Q: The target is a bacterial antibiotic biosynthesis monooxygenase. What chemical problem does the site pose?

A: It is mostly helical, with small alanines and larger hydrophobic side chains among polar and charged ones. A nanobody must fit that uneven surface without burying polar groups that have no partner. The structures and binding effects here are all predictions, and none of these binders has been made or assayed.

Q: These are the sequences, each numbered sequentially rather than by an antibody scheme.

Target: MITLNVFFQVNPAKRPAFLSLLNTMVQESNKETGCSFYQLWQCQNDENSYALIENWDDKAALSAHQKTPHWIAFNDAVNGYLTHDYDEHHYTEIAR

Starting nanobody: EVQLVESGGGLVQAGGSLRLSCVASGITIDDGMMAWYRQPPGNERDWVATIVLDDTTYADSVKGRFTVSRDNAKNTLYLQMNSLEPEDTATYYCWDALASIWGQGTLVTVSS

Co-folded model of the target and the binder:
């Protein structure tokens, strides 16, 4: 299992469009084979900070995700809604 | 039947302008996520612009020259292309995220 944490600092003026874009990503990514978790979270102390938390069965599932039209459109557009480019981290589970 | 149909492509001189249209049928294109892509001859499909609600984002290569707009009453997405360059030569496609469909494309050729 591969877990992704993706962090966004959103431009306040663009937040409604950012949320609509990410709502599409949540809906479409949860339909993908090999996606077991895909959720957007808002920071409790900063309404413009968001985390996307994702679980993929393996590297092949993640690779297939990154070829979908919804991922490509997201990846091309999302940084235009942010104060700086998003920050993405990949993890392998160590303890359960 | 759900369909996107692009039109407005053609041959234009460098520095010229074209407006592309993408007419949707079988779906309503309300405030949903839509995008323009282009495929240069012999190359992969590249992102051009995205619209969500009334907010637009653009690839750096077209920023300031291209403008996306949407007319919900006509169920149509537009791409206004100004100051065209030979590097803009491509087949242009519109895409709808929720219906997960592409148009058939319209060819734009920019001559020097």
């Amino acid at each position: 299992m591969i877990t992704l944490n993706v962090f966004f600092q959103v431009n306040p003026a663009k937040r409604p469009a950012f949320l609509s874009l990410l709502n599409t990503m949540v809906q479409e990514s949860n339909k993908e084979t090999g996606c077991s978790f895909y959720q957007l979270w808002q920071c409790q102390n900063d309404e413009n900070s968001y985390a996307l938390i994702e679980n993929w069965d393996d590297k092949a599932a993640l690779s297939a995700h990154q070829k979908t039209p919804h991922w490509i459109a997201f990846n091309d557009a999302v940084n235009g809604y942010l104060t700086h480019d998003y920050d993405e981290h990949h993890y392998t589970e160590i303890a359960r | 039947e759900v369909q996107l149909v692009e039109s407005g492509g053609g041959l234009v001189q460098a520095g010229g302008s074209l407006r592309l249209s993408c007419v949707a049928s079988g779906i309503t294109i309300d405030d949903g996520m839509m995008a323009w892509y282009r495929q240069p001859p012999g190359n992969e499909r590249d992102w051009v612009a995205t619209i969500v609600l009334d907010d637009t984002t653009y690839a750096d290569s077209v920023k300031g020259r291209f403008t996306v707009s949407r007319d919900n009453a006509k169920n149509t997405l537009y791409l206004q292309m100004n100051s065209l360059e030979p590097e803009d030569t491509a087949t242009y496609y519109c895409w709808d995220a929720l219906a997960s469909i592409w148009g058939q494309g319209t060819l734009v050729t920019v001559s020097s």

What does V52->L + L53->K do in the nanobody's CDR2?

A: It scores below the start. Neither sequence has a reliable placement on the target, so contacts cannot explain the difference. The parent sequence, meaning the best so far, stays the same.

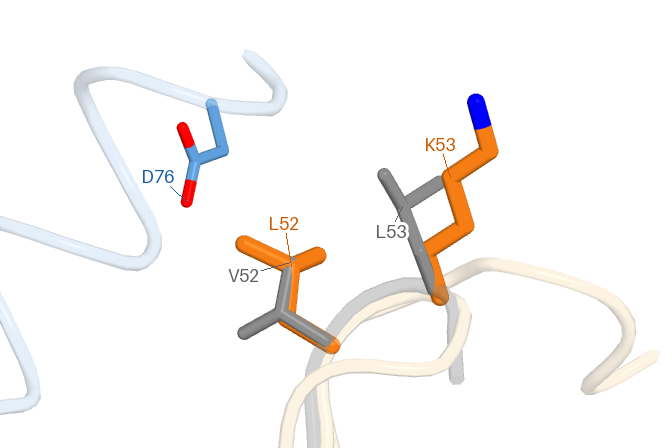
Overlay of V52->L + L53->K near target D76, with old side chains gray, new ones orange and target residues blue. In every panel, a dashed line is a polar contact in that particular model; only those that persist from model to model count as bonds in the text.

Q: And V52->W + D55->W + A97->T?

A: These changes are expected to hurt. Even with large aromatics in CDR2, the pose remains uncertain, and the start is kept.

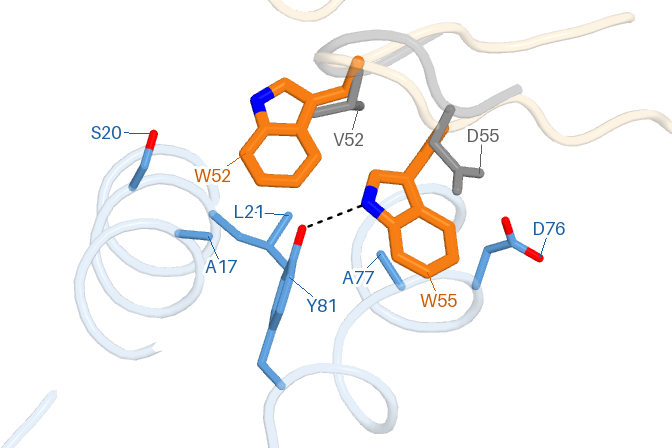
Overlay of V52->W + D55->W with target A17, L21, A77 and Y81.

Q: What about T57->V + L98->E?

A: This variant comes out far ahead in the prediction and becomes the parent sequence. A well-defined pose appears, with V57 against target A77, G80 and Y81. Valine replaces threonine's hydroxyl with a methyl, which plausibly suits that nonpolar patch. E98 in CDR3 makes no lasting contact, but the changes arrive together, so neither gets sole credit.

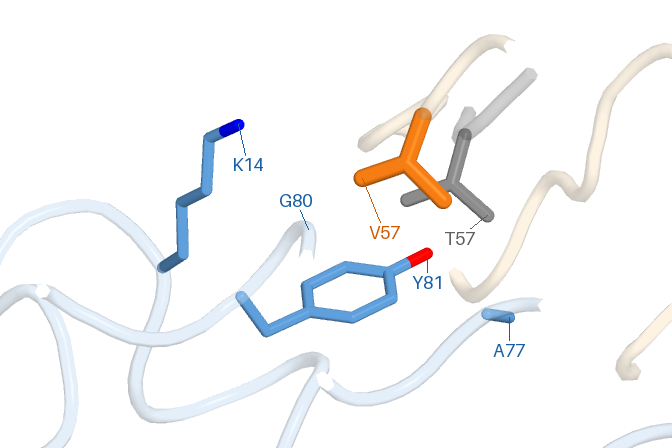
T57->V beside target A77, G80 and Y81.

Q: How does T50->F + W95->R fare?

A: It scores far below the parent sequence, and the pose becomes uncertain. T50 rests on target A77, where a phenyl ring may not fit. W95 covers target P69 and A73, a nonpolar surface offering little to arginine's charge.

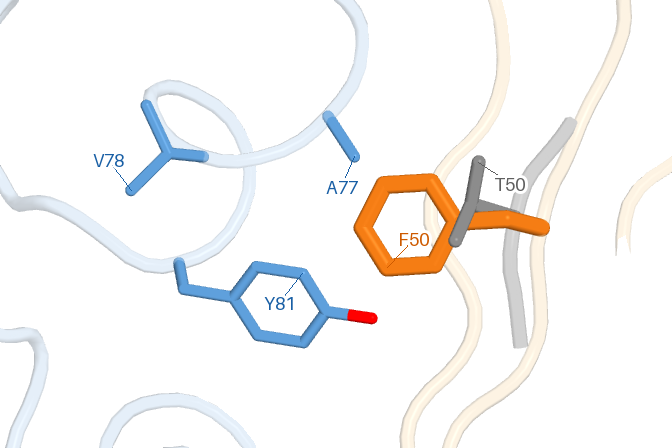
Overlay of T50->F with target A77, V78 and Y81.

Q: What happens with I51->Y + D55->H?

A: The pair is predicted to weaken binding greatly, leaving no dependable pose. I51 only grazes target Y81. D55, though, lies against target K14, A17 and Y81, with a salt bridge to K14 and a backbone hydrogen bond to Y81. Losing its negative charge may be part of the cost.

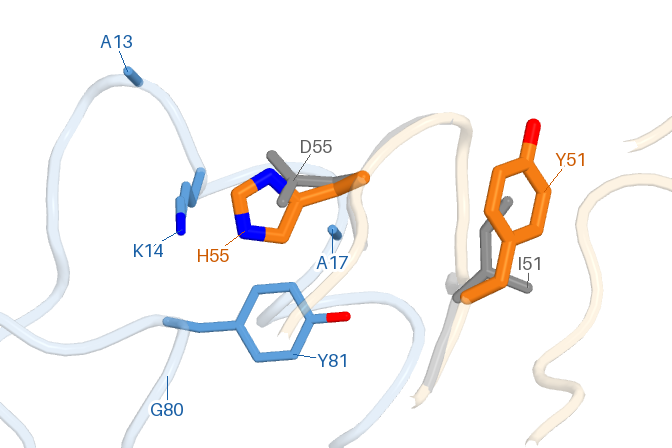
Overlay of I51->Y + D55->H with target K14, A17 and Y81.

Q: And V57->T + E98->L + A99->S?

A: This is a much poorer predicted binder, with no settled pose. It amounts to the start plus S99. Neither E98 nor A99 holds the target steadily, so returning a hydroxyl to V57's patch is the likeliest cause.

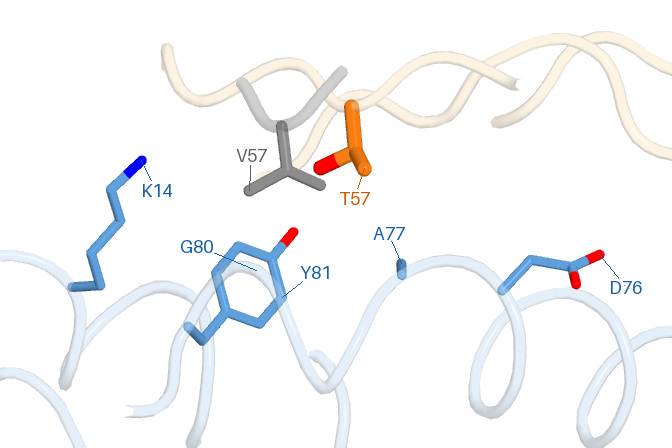
V57->T beside target A77, G80 and Y81.

Q: What does D55->V + V57->R do?

A: It falls far behind in the prediction, and its placement is unclear. Valine cannot keep the salt bridge to target K14, while arginine brings a long, charged chain to where V57 fits against target A77, G80 and Y81. Either could be responsible.

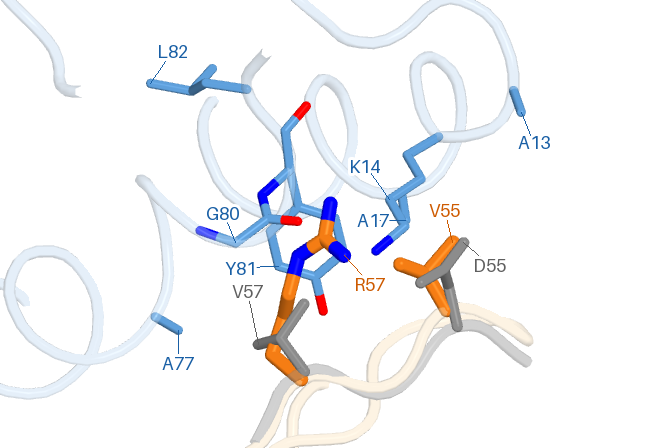
Overlay of D55->V + V57->R with target K14, A77, G80 and Y81.

Q: How about T28->D + L53->G + V57->S?

A: These are expected to hurt badly, and no reliable pose emerges. T28 in CDR1 has no regular contact to lose. Glycine removes the side chain with which L53 covers target P16 and A17, and serine makes position 57 smaller and polar, probably stripping away hydrophobic contact at both places.

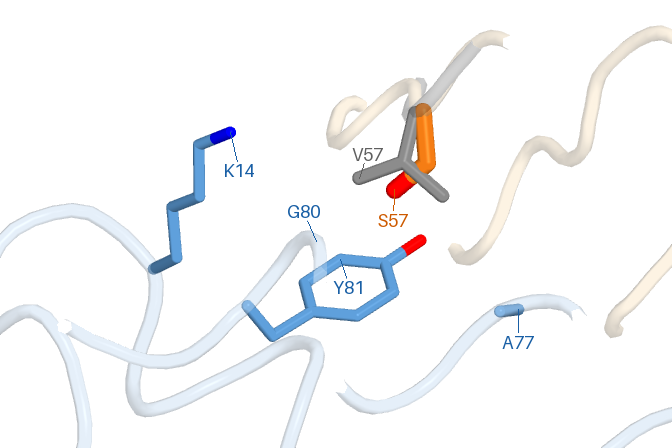
Overlay of V57->S with target A77, G80 and Y81.

Q: And L53->N + V57->N?

A: This variant scores far below the parent sequence, without a defined pose. Amides are costly to take out of water, and the nonpolar surfaces under L53 and V57 probably give little in return.

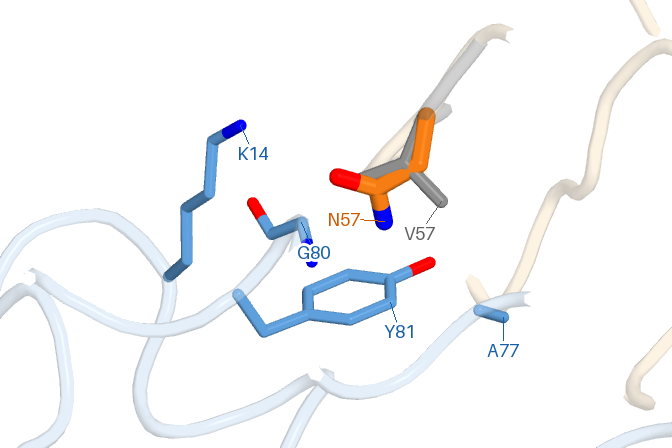
Overlay of V57->N with target A77, G80 and Y81.

Q: What about T50->Q + S100->F?

A: Binding is predicted to weaken sharply, and the pose is unresolved. Glutamine may be too long for T50's place on target A77. S100 just brushes target P69, and a ring there might crowd the interface.

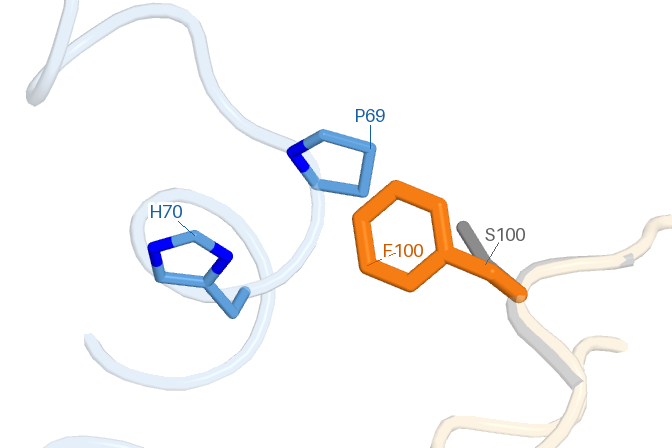
Overlay of S100->F with target P69 and H70.

Q: How does I51->D + D55->Y compare?

A: It is a far poorer predicted binder and has no trustworthy placement. The acid that pairs with target K14 is gone. Position 51 hardly meets the target and usually faces a nanobody's core, so a charge there could also disturb the fold.

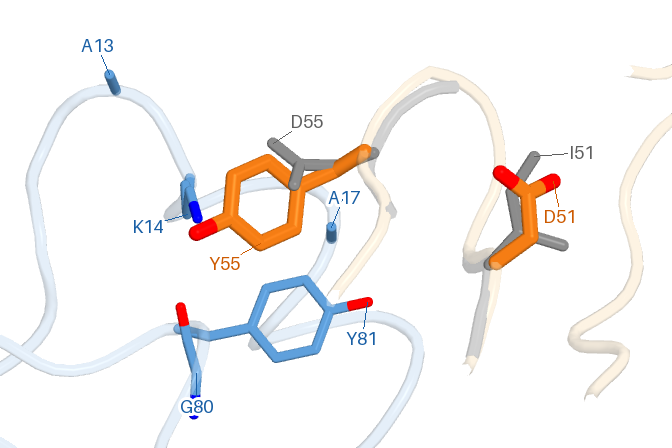
Overlay of I51->D + D55->Y with target K14, A17 and Y81.

Q: What does M33->W + W95->V do?

A: It scores above the parent sequence and replaces it. In CDR1, M33 touches target L21 and A73. W33 keeps those and reaches target T24 and F74, suggesting that its broad ring fills the space between the helices better. V95 gives up W95's contacts with target P69 and A73, while E98 now meets target T24 and S100 settles on target P69. The outcome belongs to the pair.

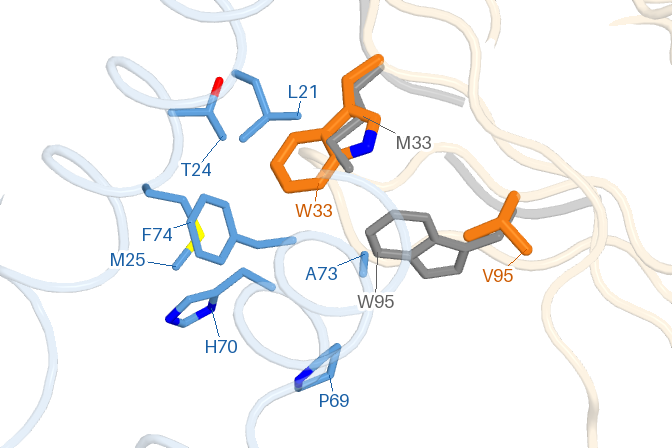
M33->W + W95->V with target L21, T24, P69, A73 and F74.

Q: And L53->F + V57->I?

A: This comes out far behind in the prediction. F53 adds target S20 to P16 and A17, while I57 keeps target A77 and Y81 but leaves G80. Elsewhere, W47 loses target A77, V52 loses target Y81, and W102 gains target P69. D55 regains a salt bridge to target K14 but no longer packs against it. The extra bulk may shift the nanobody, though these mixed effects do not explain so large a drop.

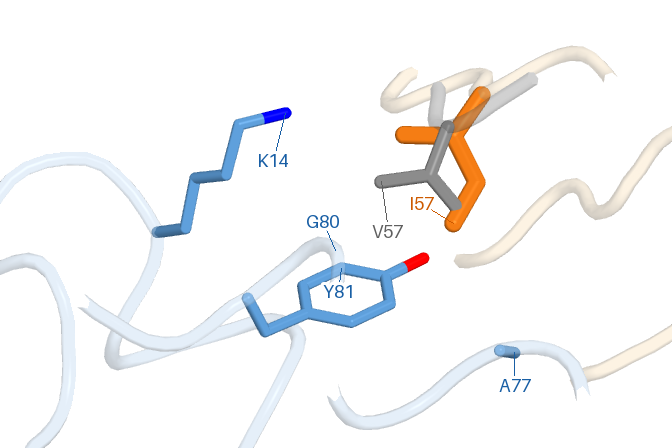
V57->I beside target A77, G80 and Y81.

Q: What about T50->V + V52->I?

A: It is expected to hurt greatly, and the pose is no longer clear. T50 sits on target A77, and V52 on target A17 and Y81. The changes are modest, so perhaps T50's hydroxyl matters or position 52 has no room for another carbon.

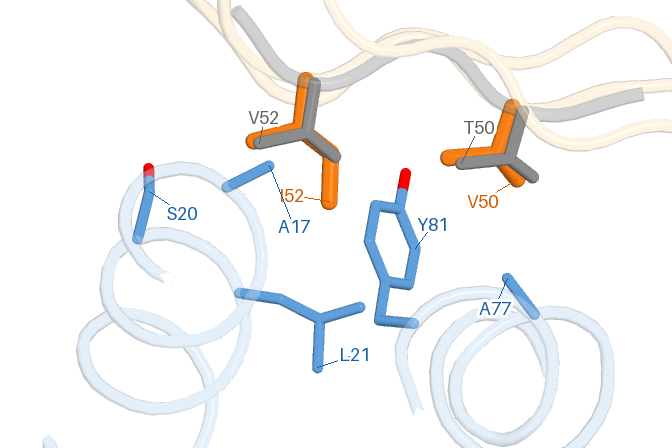
T50->V + V52->I with target A17, A77 and Y81.

Q: How does I51->Y + L53->F fare?

A: It scores far below the parent sequence, with an uncertain pose. Tyrosine may strain the loop where I51 skims target Y81, and phenylalanine may fit target P16 and A17 less well than leucine. Each has appeared in another losing variant, but never alone.

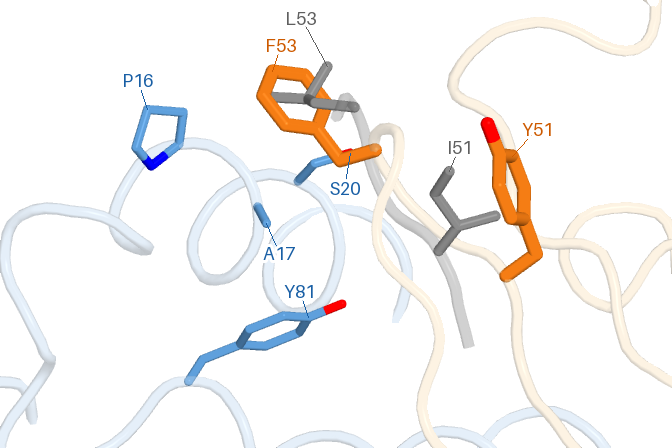
I51->Y + L53->F with target P16, A17 and Y81.

Q: And D55->E + V57->I + V95->W?

A: This is a better predicted binder and becomes the parent sequence. E55 preserves the charge, the packing on target K14 and A17, and the backbone hydrogen bond to target Y81. I57 holds target G80 and Y81 but leaves A77. Where V95 has no stable contact, W95 covers target P69, H70 and A73, plausibly outweighing the contacts lost by V52, E98 and S100 with target Y81, T24 and P69, respectively. Isoleucine can evidently be accommodated at 57, which casts suspicion on F53 in the earlier pairing.

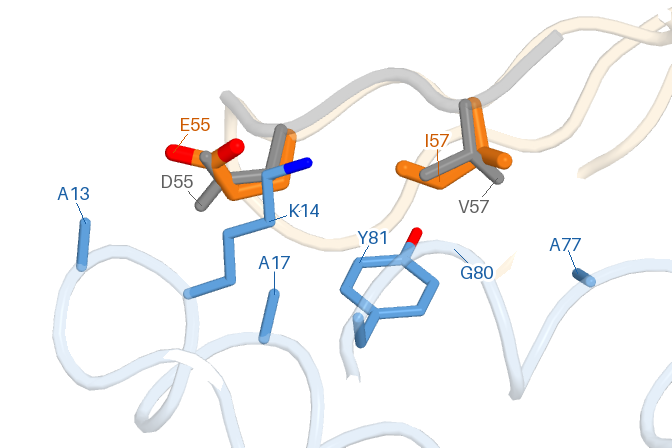
D55->E + V57->I with target K14, A17, G80 and Y81.

Q: What does V52->Y + I57->W + A97->T do?

A: It is predicted to weaken binding greatly, with no convincing pose. V52 nestles against target A17 and L21, and I57 against target G80 and Y81, so large rings may overfill both spots. A97 only skirts target T24, leaving its role unclear.

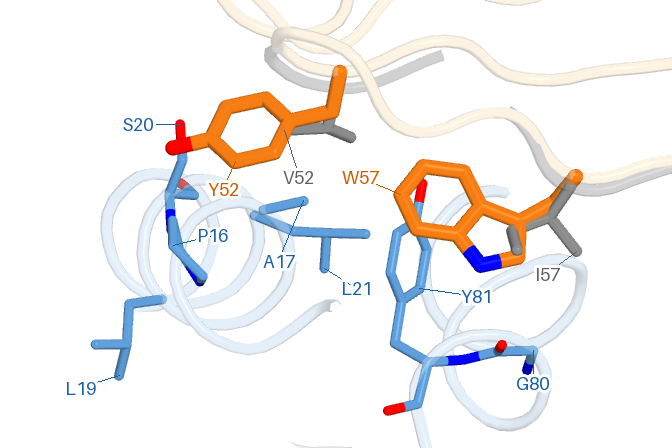
Overlay of V52->Y + I57->W with target A17, L21, G80 and Y81.

Q: Which design is best overall?

A: The variant made by D55->E + V57->I + V95->W. It scores far above the start, has a confidently predicted interface, and differs from the start by M33->W + D55->E + T57->I + L98->E.

Final nanobody: EVQLVESGGGLVQAGGSLRLSCVASGITIDDGWMAWYRQPPGNERDWVATIVLDETIYADSVKGRFTVSRDNAKNTLYLQMNSLEPEDTATYYCWDAEASIWGQGTLVTVSS

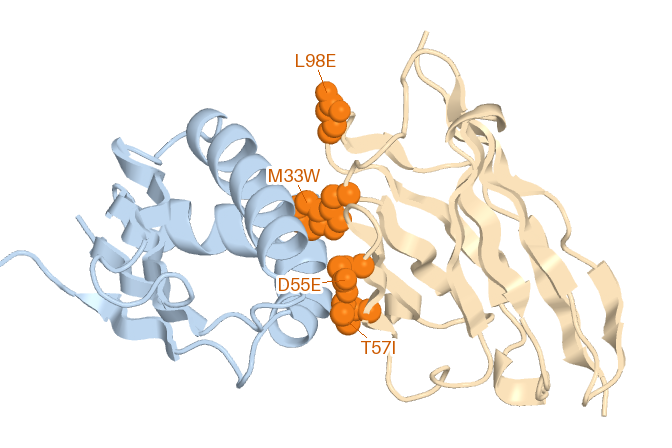
The final complex, with the target pale blue, the nanobody pale orange and side chains that differ from the start as orange spheres.

Q: What does this target want from a binder?

A: The predictions favor broad aromatics at 33 and 95, with W33 on target L21, T24, M25, A73 and F74, and W95 on target P69, H70 and A73. In the framework, Y37 hydrogen-bonds to target D76, and W47 lies on target D76 and A77.

In CDR2 they favor compact side chains: T50 on target A77, V52 on target A17 and L21, L53 on target P16 and A17, and valine or isoleucine at 57 on target G80 and Y81. An acid suits position 55, beside target K14.

Although every variant combines changes, the predictions argue against polar or charged residues at 53 and 57, aromatic rings in these CDR2 positions, replacing I51, and removing the acid at 55.